User: What surface does this 73-residue minibinder cover on its target, the auto-transporter adhesin head GIN domain-containing protein from Bacteroidota?

Target: MKHTLLLLLAFGLFTTMAEAQCRSFTKKNCLSSLDGYIQNDNYNSAILIPGDEAELMLTFLAGQDYRLIICSHPVLGEVAYEINDAGGKLLFDSRKNEPDVNYVDFKVETTQQLQIRVQVPETRTAIMHEGCVTVLVGSKS

Starting binder: MLIVSYLEGREPLEVEVDENGEQSFPADNLRSFFALLSRHNIEGPWVVKRPGEKVFYIQSREFRERLLEVLQQ

A model of the two together, with the target as the first chain:
Amino acid sequence: MKHTLLLLLAFGLFTTMAEAQCRSFTKKNCLSSLDGYIQNDNYNSAILIPGDEAELMLTFLAGQDYRLIICSHPVLGEVAYEINDAGGKLLFDSRKNEPDVNYVDFKVETTQQLQIRVQVPETRTAIMHEGCVTVLVGSKS
Amino acid sequence: MLIVSYLEGREPLEVEVDENGEQSFPADNLRSFFALLSRHNIEGPWVVKRPGEKVFYIQSREFRERLLEVLQQ
């Protein structure tokens, strides 16, 4: 009879304080970039490590001006992102723009869902730092 | 089993995923997963794929519970 203890990976011995700080970090450092935009309090935050690819599907309404911001903790380095339509067509790629521009302003022709894909750069260090990545969306008519 | 990272918990909840089972979500089916979300009018959550892993993670406890109900019913 196997007395097999499911091995919990000790990989997650790092504290959960990053999750609490993720919301605080976003509020303190990134929300001012949406001054003049309407935004909700429901942030789209994830905890990522080097090499992670993460995807989020959001709905955008025709007739509104949007600003989308990727707010990422500096420990992750330069986080890249794409915006794709639901069929997988590339609409925006942050790697093809200036490194200092961390937002995209846009409208949609029709109310539709868009895919936001984020890529955290890989690292060669043995330590996999966790960091917050938040997608902020502001709108105005 | 589905491996799920939990954003609002203390630590990521890790659940073994049967990569050979019909109920698992292999990483190469991520587009089909998003189609499922759209069909059920589900917005978000974050879906995370880590290098070298054959599964994807859902970083929302509330969404994970809802998804499991849909898949089991």

Advisor: It covers a surface made mostly of strands, pairing backbone to backbone with target E53, E55 and M57 and reaching across to target Q113. Every structure and effect on binding here comes from computation rather than experiment. Each mutant is compared with the parent, the best design up to that point.

User: Does the binder substitution R61E leave predicted binding better or worse than the parent's?

Advisor: Neither; predicted binding is about equal. This position in the binder's second helix has no steady target contact with either charge. Binder E43 gains a hydrogen bond to target T59, but the parent stays.

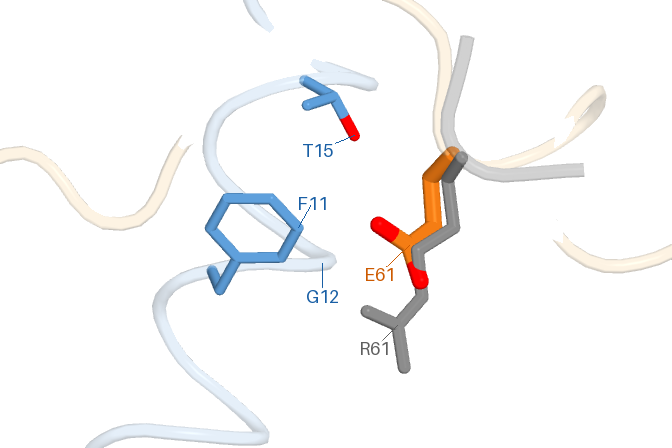
R61E, with the old side chain gray, the new one orange, and target F11, G12 and T15 blue. Each close-up shows one of several predicted models, with close polar atoms joined by dashes; the text counts only contacts that most of the models share.

User: How would V47S change engagement with the target?

Advisor: It weakens predicted engagement. V47, in the binder's fourth strand, pairs its backbone with target E55, whereas the mutant cannot be placed reliably. Valine favors strands more than serine does, so it may hold this segment in shape.

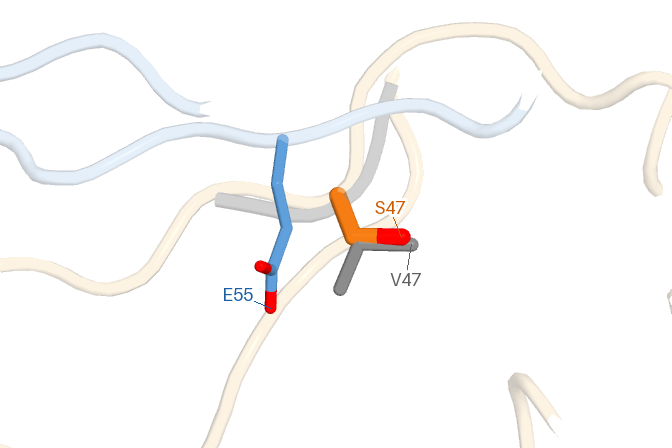
V47S with target E55.

User: How does G44A fare against the parent?

Advisor: It is predicted to fare about equally. This loop position keeps its backbone hydrogen bond with target M57. The pose shifts, adding contacts from binder F34, S38 and E43 to target L56, M57 and T59, respectively, without a net benefit. Glycine stays.

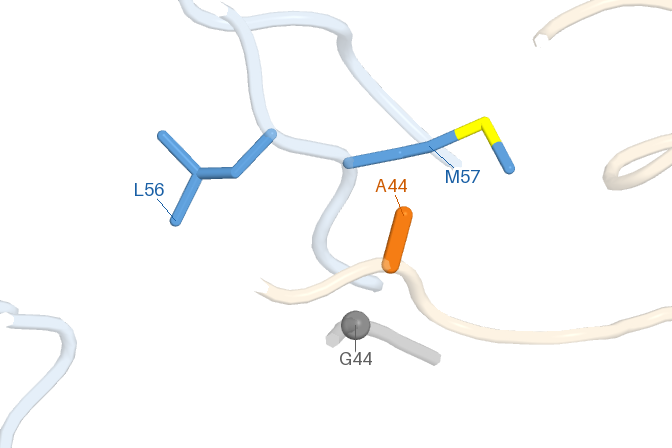
G44A with target L56 and M57.

User: Say the binder carries E16D. Gain, loss, or no real change?

Advisor: No real change is predicted. Neither acid holds a target contact from the binder's second strand, and a new hydrogen bond from binder E43 to target T59 brings no evident advantage.

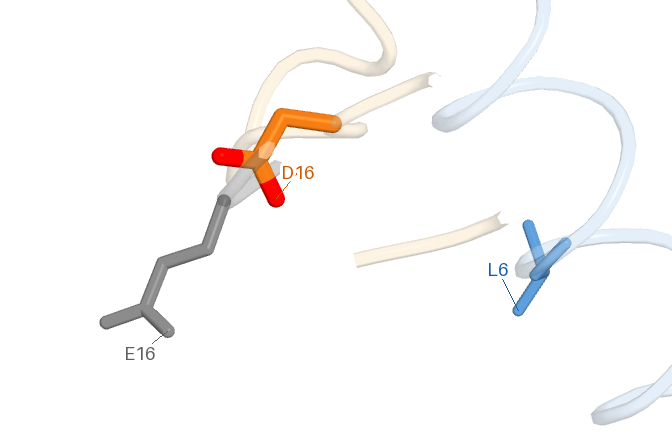
E16D with target L6.

User: Would you label Y6I a gain, a loss, or neutral?

Advisor: Neutral, as modelled. Neither the aromatic ring nor the branched side chain engages the target steadily from this binder loop.

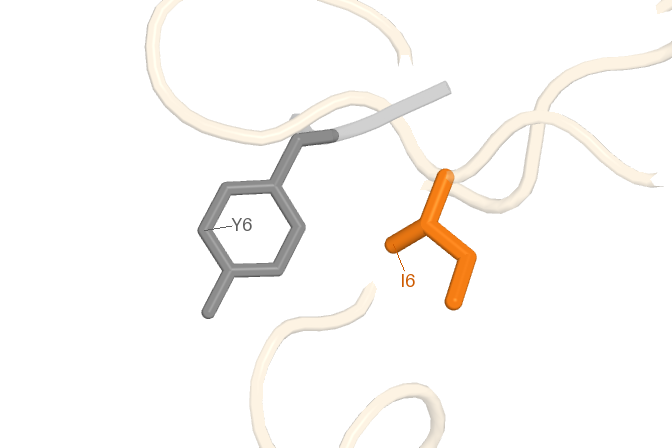
Y6I, with the old binder laid onto the new pose and no target residue near enough to draw.

User: Does S38Y bring about stronger binding?

Advisor: No; predicted binding matches the parent's. Serine, in the binder's first helix, hydrogen-bonds to target Q113, while tyrosine rests against target A86 and Q113. The added packing may offset the lost bond, and serine stays.

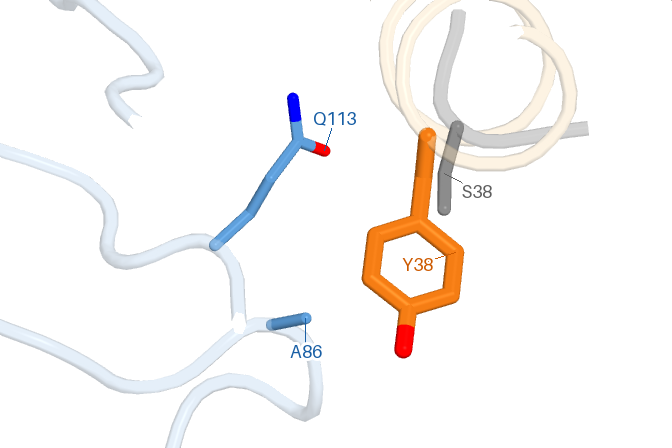
S38Y with target A86 and Q113.

User: Tell me whether R31K leaves binding better or worse.

Advisor: Neither, by prediction. Arginine in the binder's first helix only grazes target G87, and the shorter lysine has no lasting contact, so there seems little to lose.

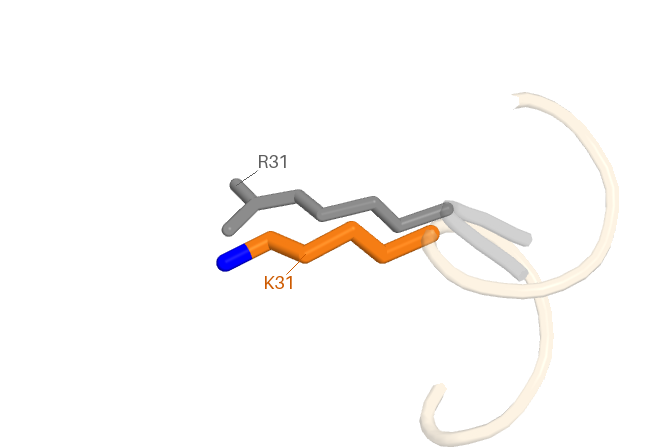
R31K, with the old binder laid onto the new pose and no target residue in range.

User: How would G9N change engagement?

Advisor: It leaves predicted engagement unchanged. This binder loop position has no stable target contact before or after, although the pose moves and binder E43 picks up a hydrogen bond to target T59.

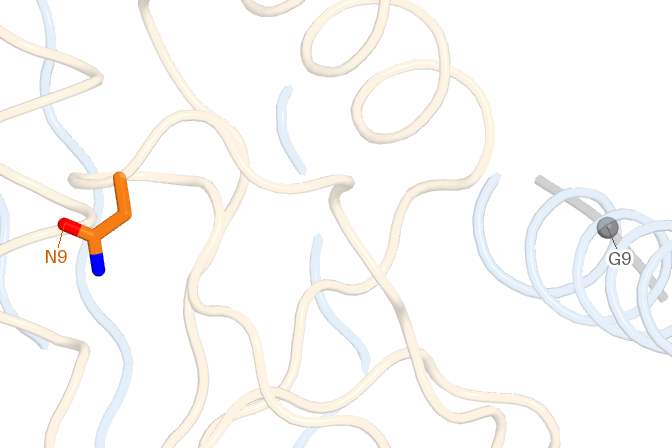
G9N, with the old binder overlaid on the new pose and no target residue close enough to show.

User: How does V55R fare against the parent?

Advisor: It fares far better in the predictions and becomes the new parent. Neither valine nor arginine, in the binder's fifth strand, contacts the target steadily. Elsewhere, binder F34 now packs against target Q115, binder V47 against target E55, and binder V48 against target A54, while binder Q59 loses its hydrogen bond to the backbone of target I47.

The effect appears indirect. Arginine might help the binder settle more closely, or its charge might complement target D52, E53 and E55 from a distance, but the contacts establish neither explanation.

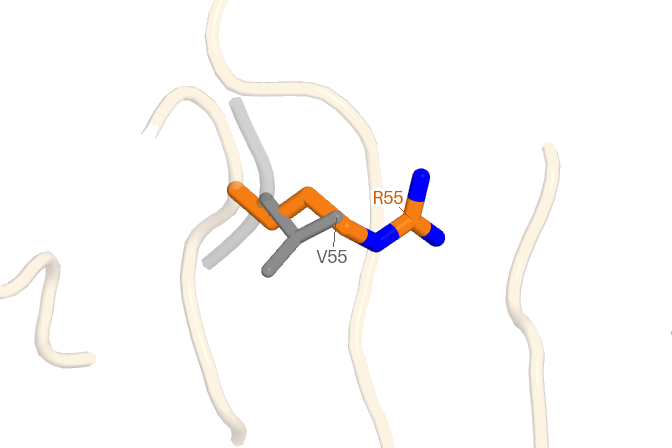
V55R, with no target residue near enough to draw.

User: Suppose we add V4I. Gain, loss, or no real change?

Advisor: No real change is expected. The extra methyl group sits in the binder's first strand, where neither residue maintains contact with the target.

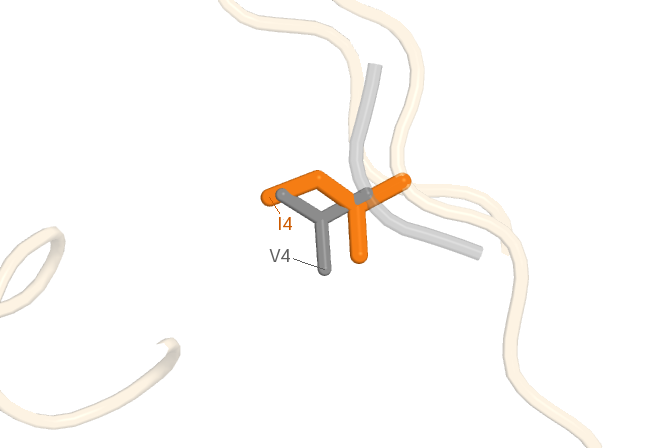
V4I, with no target residue in range.

User: Label P45V as gain, loss, or neutral.

Advisor: A predicted loss. Both residues only brush target E55 and L56, but the neighboring backbone hydrogen bonds from binder G44 to target M57 and binder I42 to target Q113 disappear, as does binder F34's packing against target Q115. Binder Q59 gains contacts with target A46 and the backbone of I47, without making up the difference. Proline's rigid ring probably shapes the loop so that its neighbors can bond.

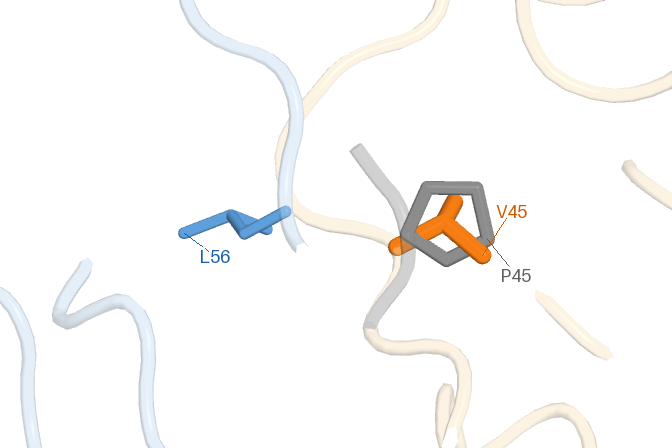
P45V with target L56.

User: Does S38T give stronger binding than the parent's?

Advisor: No; computed binding is about the same. Threonine keeps a hydroxyl on the binder's first helix and preserves serine's backbone and side-chain hydrogen bonds to target Q113. Its methyl adds no apparent benefit.

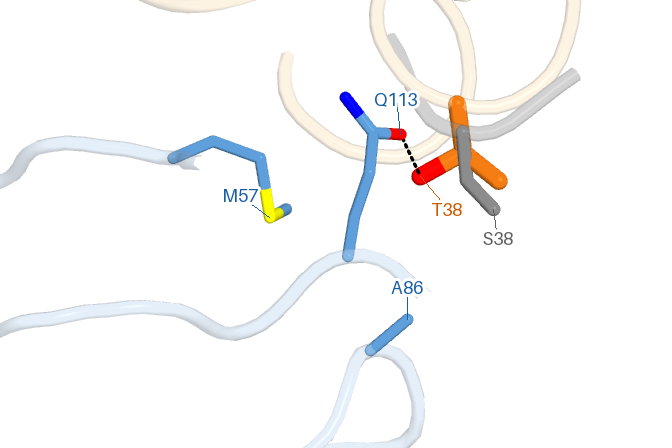
S38T with target M57, A86 and Q113.

User: Does E43D leave binding better or worse?

Advisor: Better, as predicted, and it joins V55R in the parent. Glutamate in this binder loop lies against target L58 and T59 and hydrogen-bonds to the T59 backbone. Aspartate keeps all of that and adds hydrogen bonds to the side chains of target T59 and Q113. The charge is unchanged, so the shorter reach probably places the carboxylate better between these polar groups.

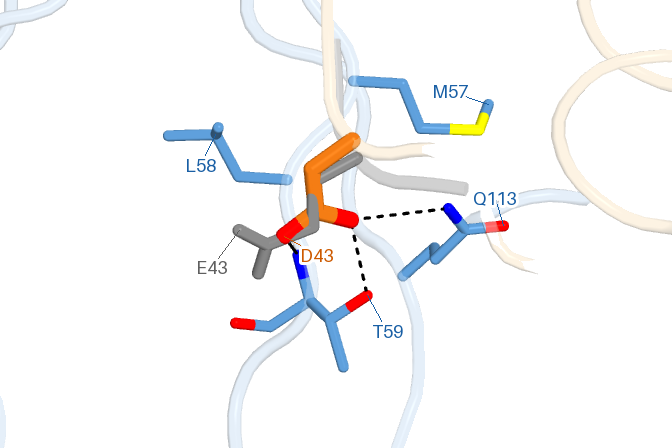
E43D with target M57, L58, T59 and Q113.

User: How would R31D change engagement?

Advisor: Modelled engagement stays the same. The binder's faint touch on target G87 is gone, and aspartate makes no steady contact in its place. This helix position seems to tolerate either charge.

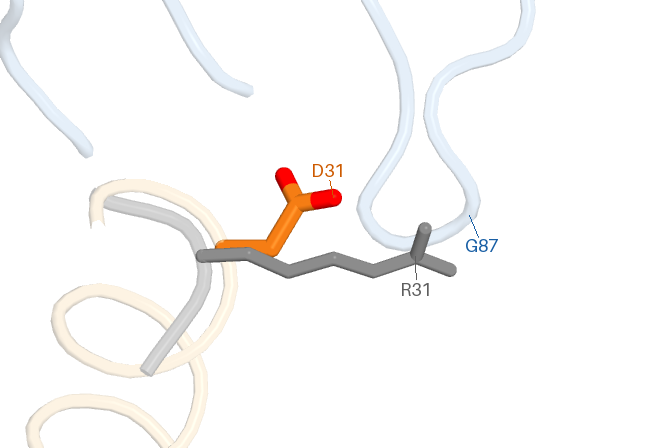
R31D with target G87.

User: How does W46V fare against the parent?

Advisor: It is predicted to fare far worse. From its binder loop, W46 nestles against target N44, S45, A46, A54, E55, L56, V118 and V135, and hydrogen-bonds to the backbones of N44 and S45. The mutant has no dependable pose, so its contacts are unknown. Valine is presumably too small to fill this largely nonpolar site, and its side chain cannot donate a hydrogen bond as the indole can.

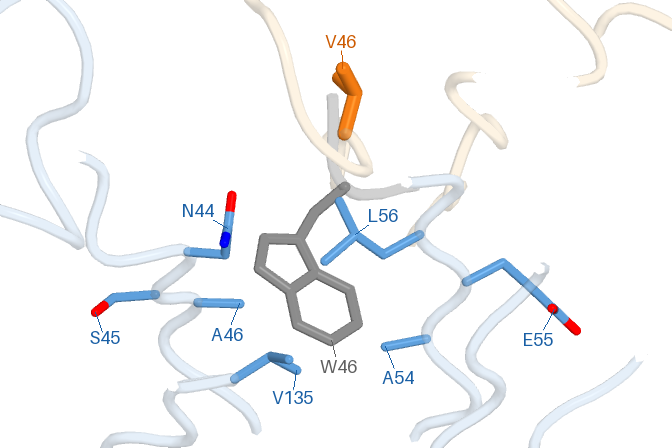
W46V laid onto the earlier design's pose, with target N44, S45, A46, A54, E55, L56 and V135.

User: Say we introduce N41G. Gain, loss, or no real change?

Advisor: A computed loss. Neither residue has a persistent target contact, so the contacts do not explain it. Glycine may loosen the binder loop that carries D43 and W46.

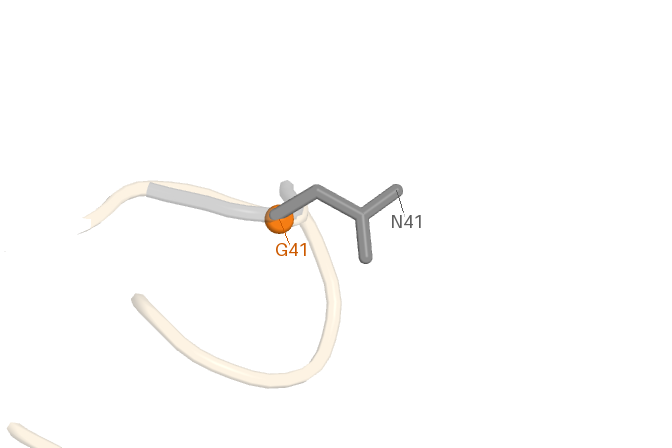
N41G, with the old binder laid onto the new pose and no target residue near enough to draw.

User: On the current parent, is R61E a gain, a loss, or neutral?

Advisor: Neutral in the predictions, as on the starting binder. Neither residue holds on to the target from the second helix, and arginine stays.

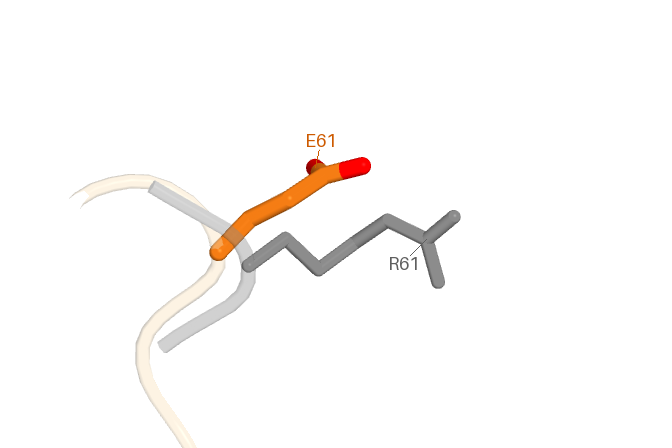
R61E, with no target residue close enough to show.

User: Which design is best overall, and what does this target want from a binder?

Advisor: The best carries V55R and E43D. It is predicted to bind far better than the start, with a confidently modelled interface.

Final binder: MLIVSYLEGREPLEVEVDENGEQSFPADNLRSFFALLSRHNIDGPWVVKRPGEKRFYIQSREFRERLLEVLQQ

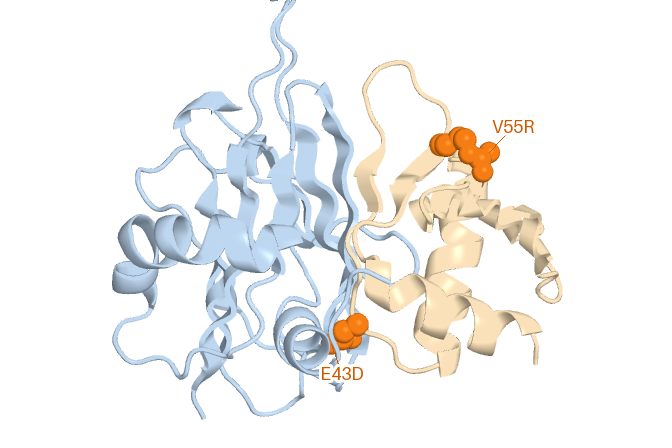
The final complex, with the target pale blue, the binder pale orange, and the V55R and E43D side chains as orange spheres.

The predictions favor a binder whose G44, V47 and K49 pair backbones with target M57, E55 and E53, anchored by binder W46 against target L56, V118 and V135. They prefer the short acid D43 beside target T59 and Q113, and arginine over valine at binder position 55, despite its lack of steady contact. Binder position 38 meets target Q113 about equally well with serine, threonine or tyrosine.

In the final model, binder F34 packs against target E55, M57 and Q115, and binder V48 against target L48, D52 and A54, while binder K49 and R50 form salt bridges with target E53 and D52. No mutant tests those binder side chains.

The predictions argue against shrinking binder W46 to valine, replacing the strand-forming V47 with serine, or disturbing the binding loop with P45V or N41G, even though those loop residues touch the target little or not at all.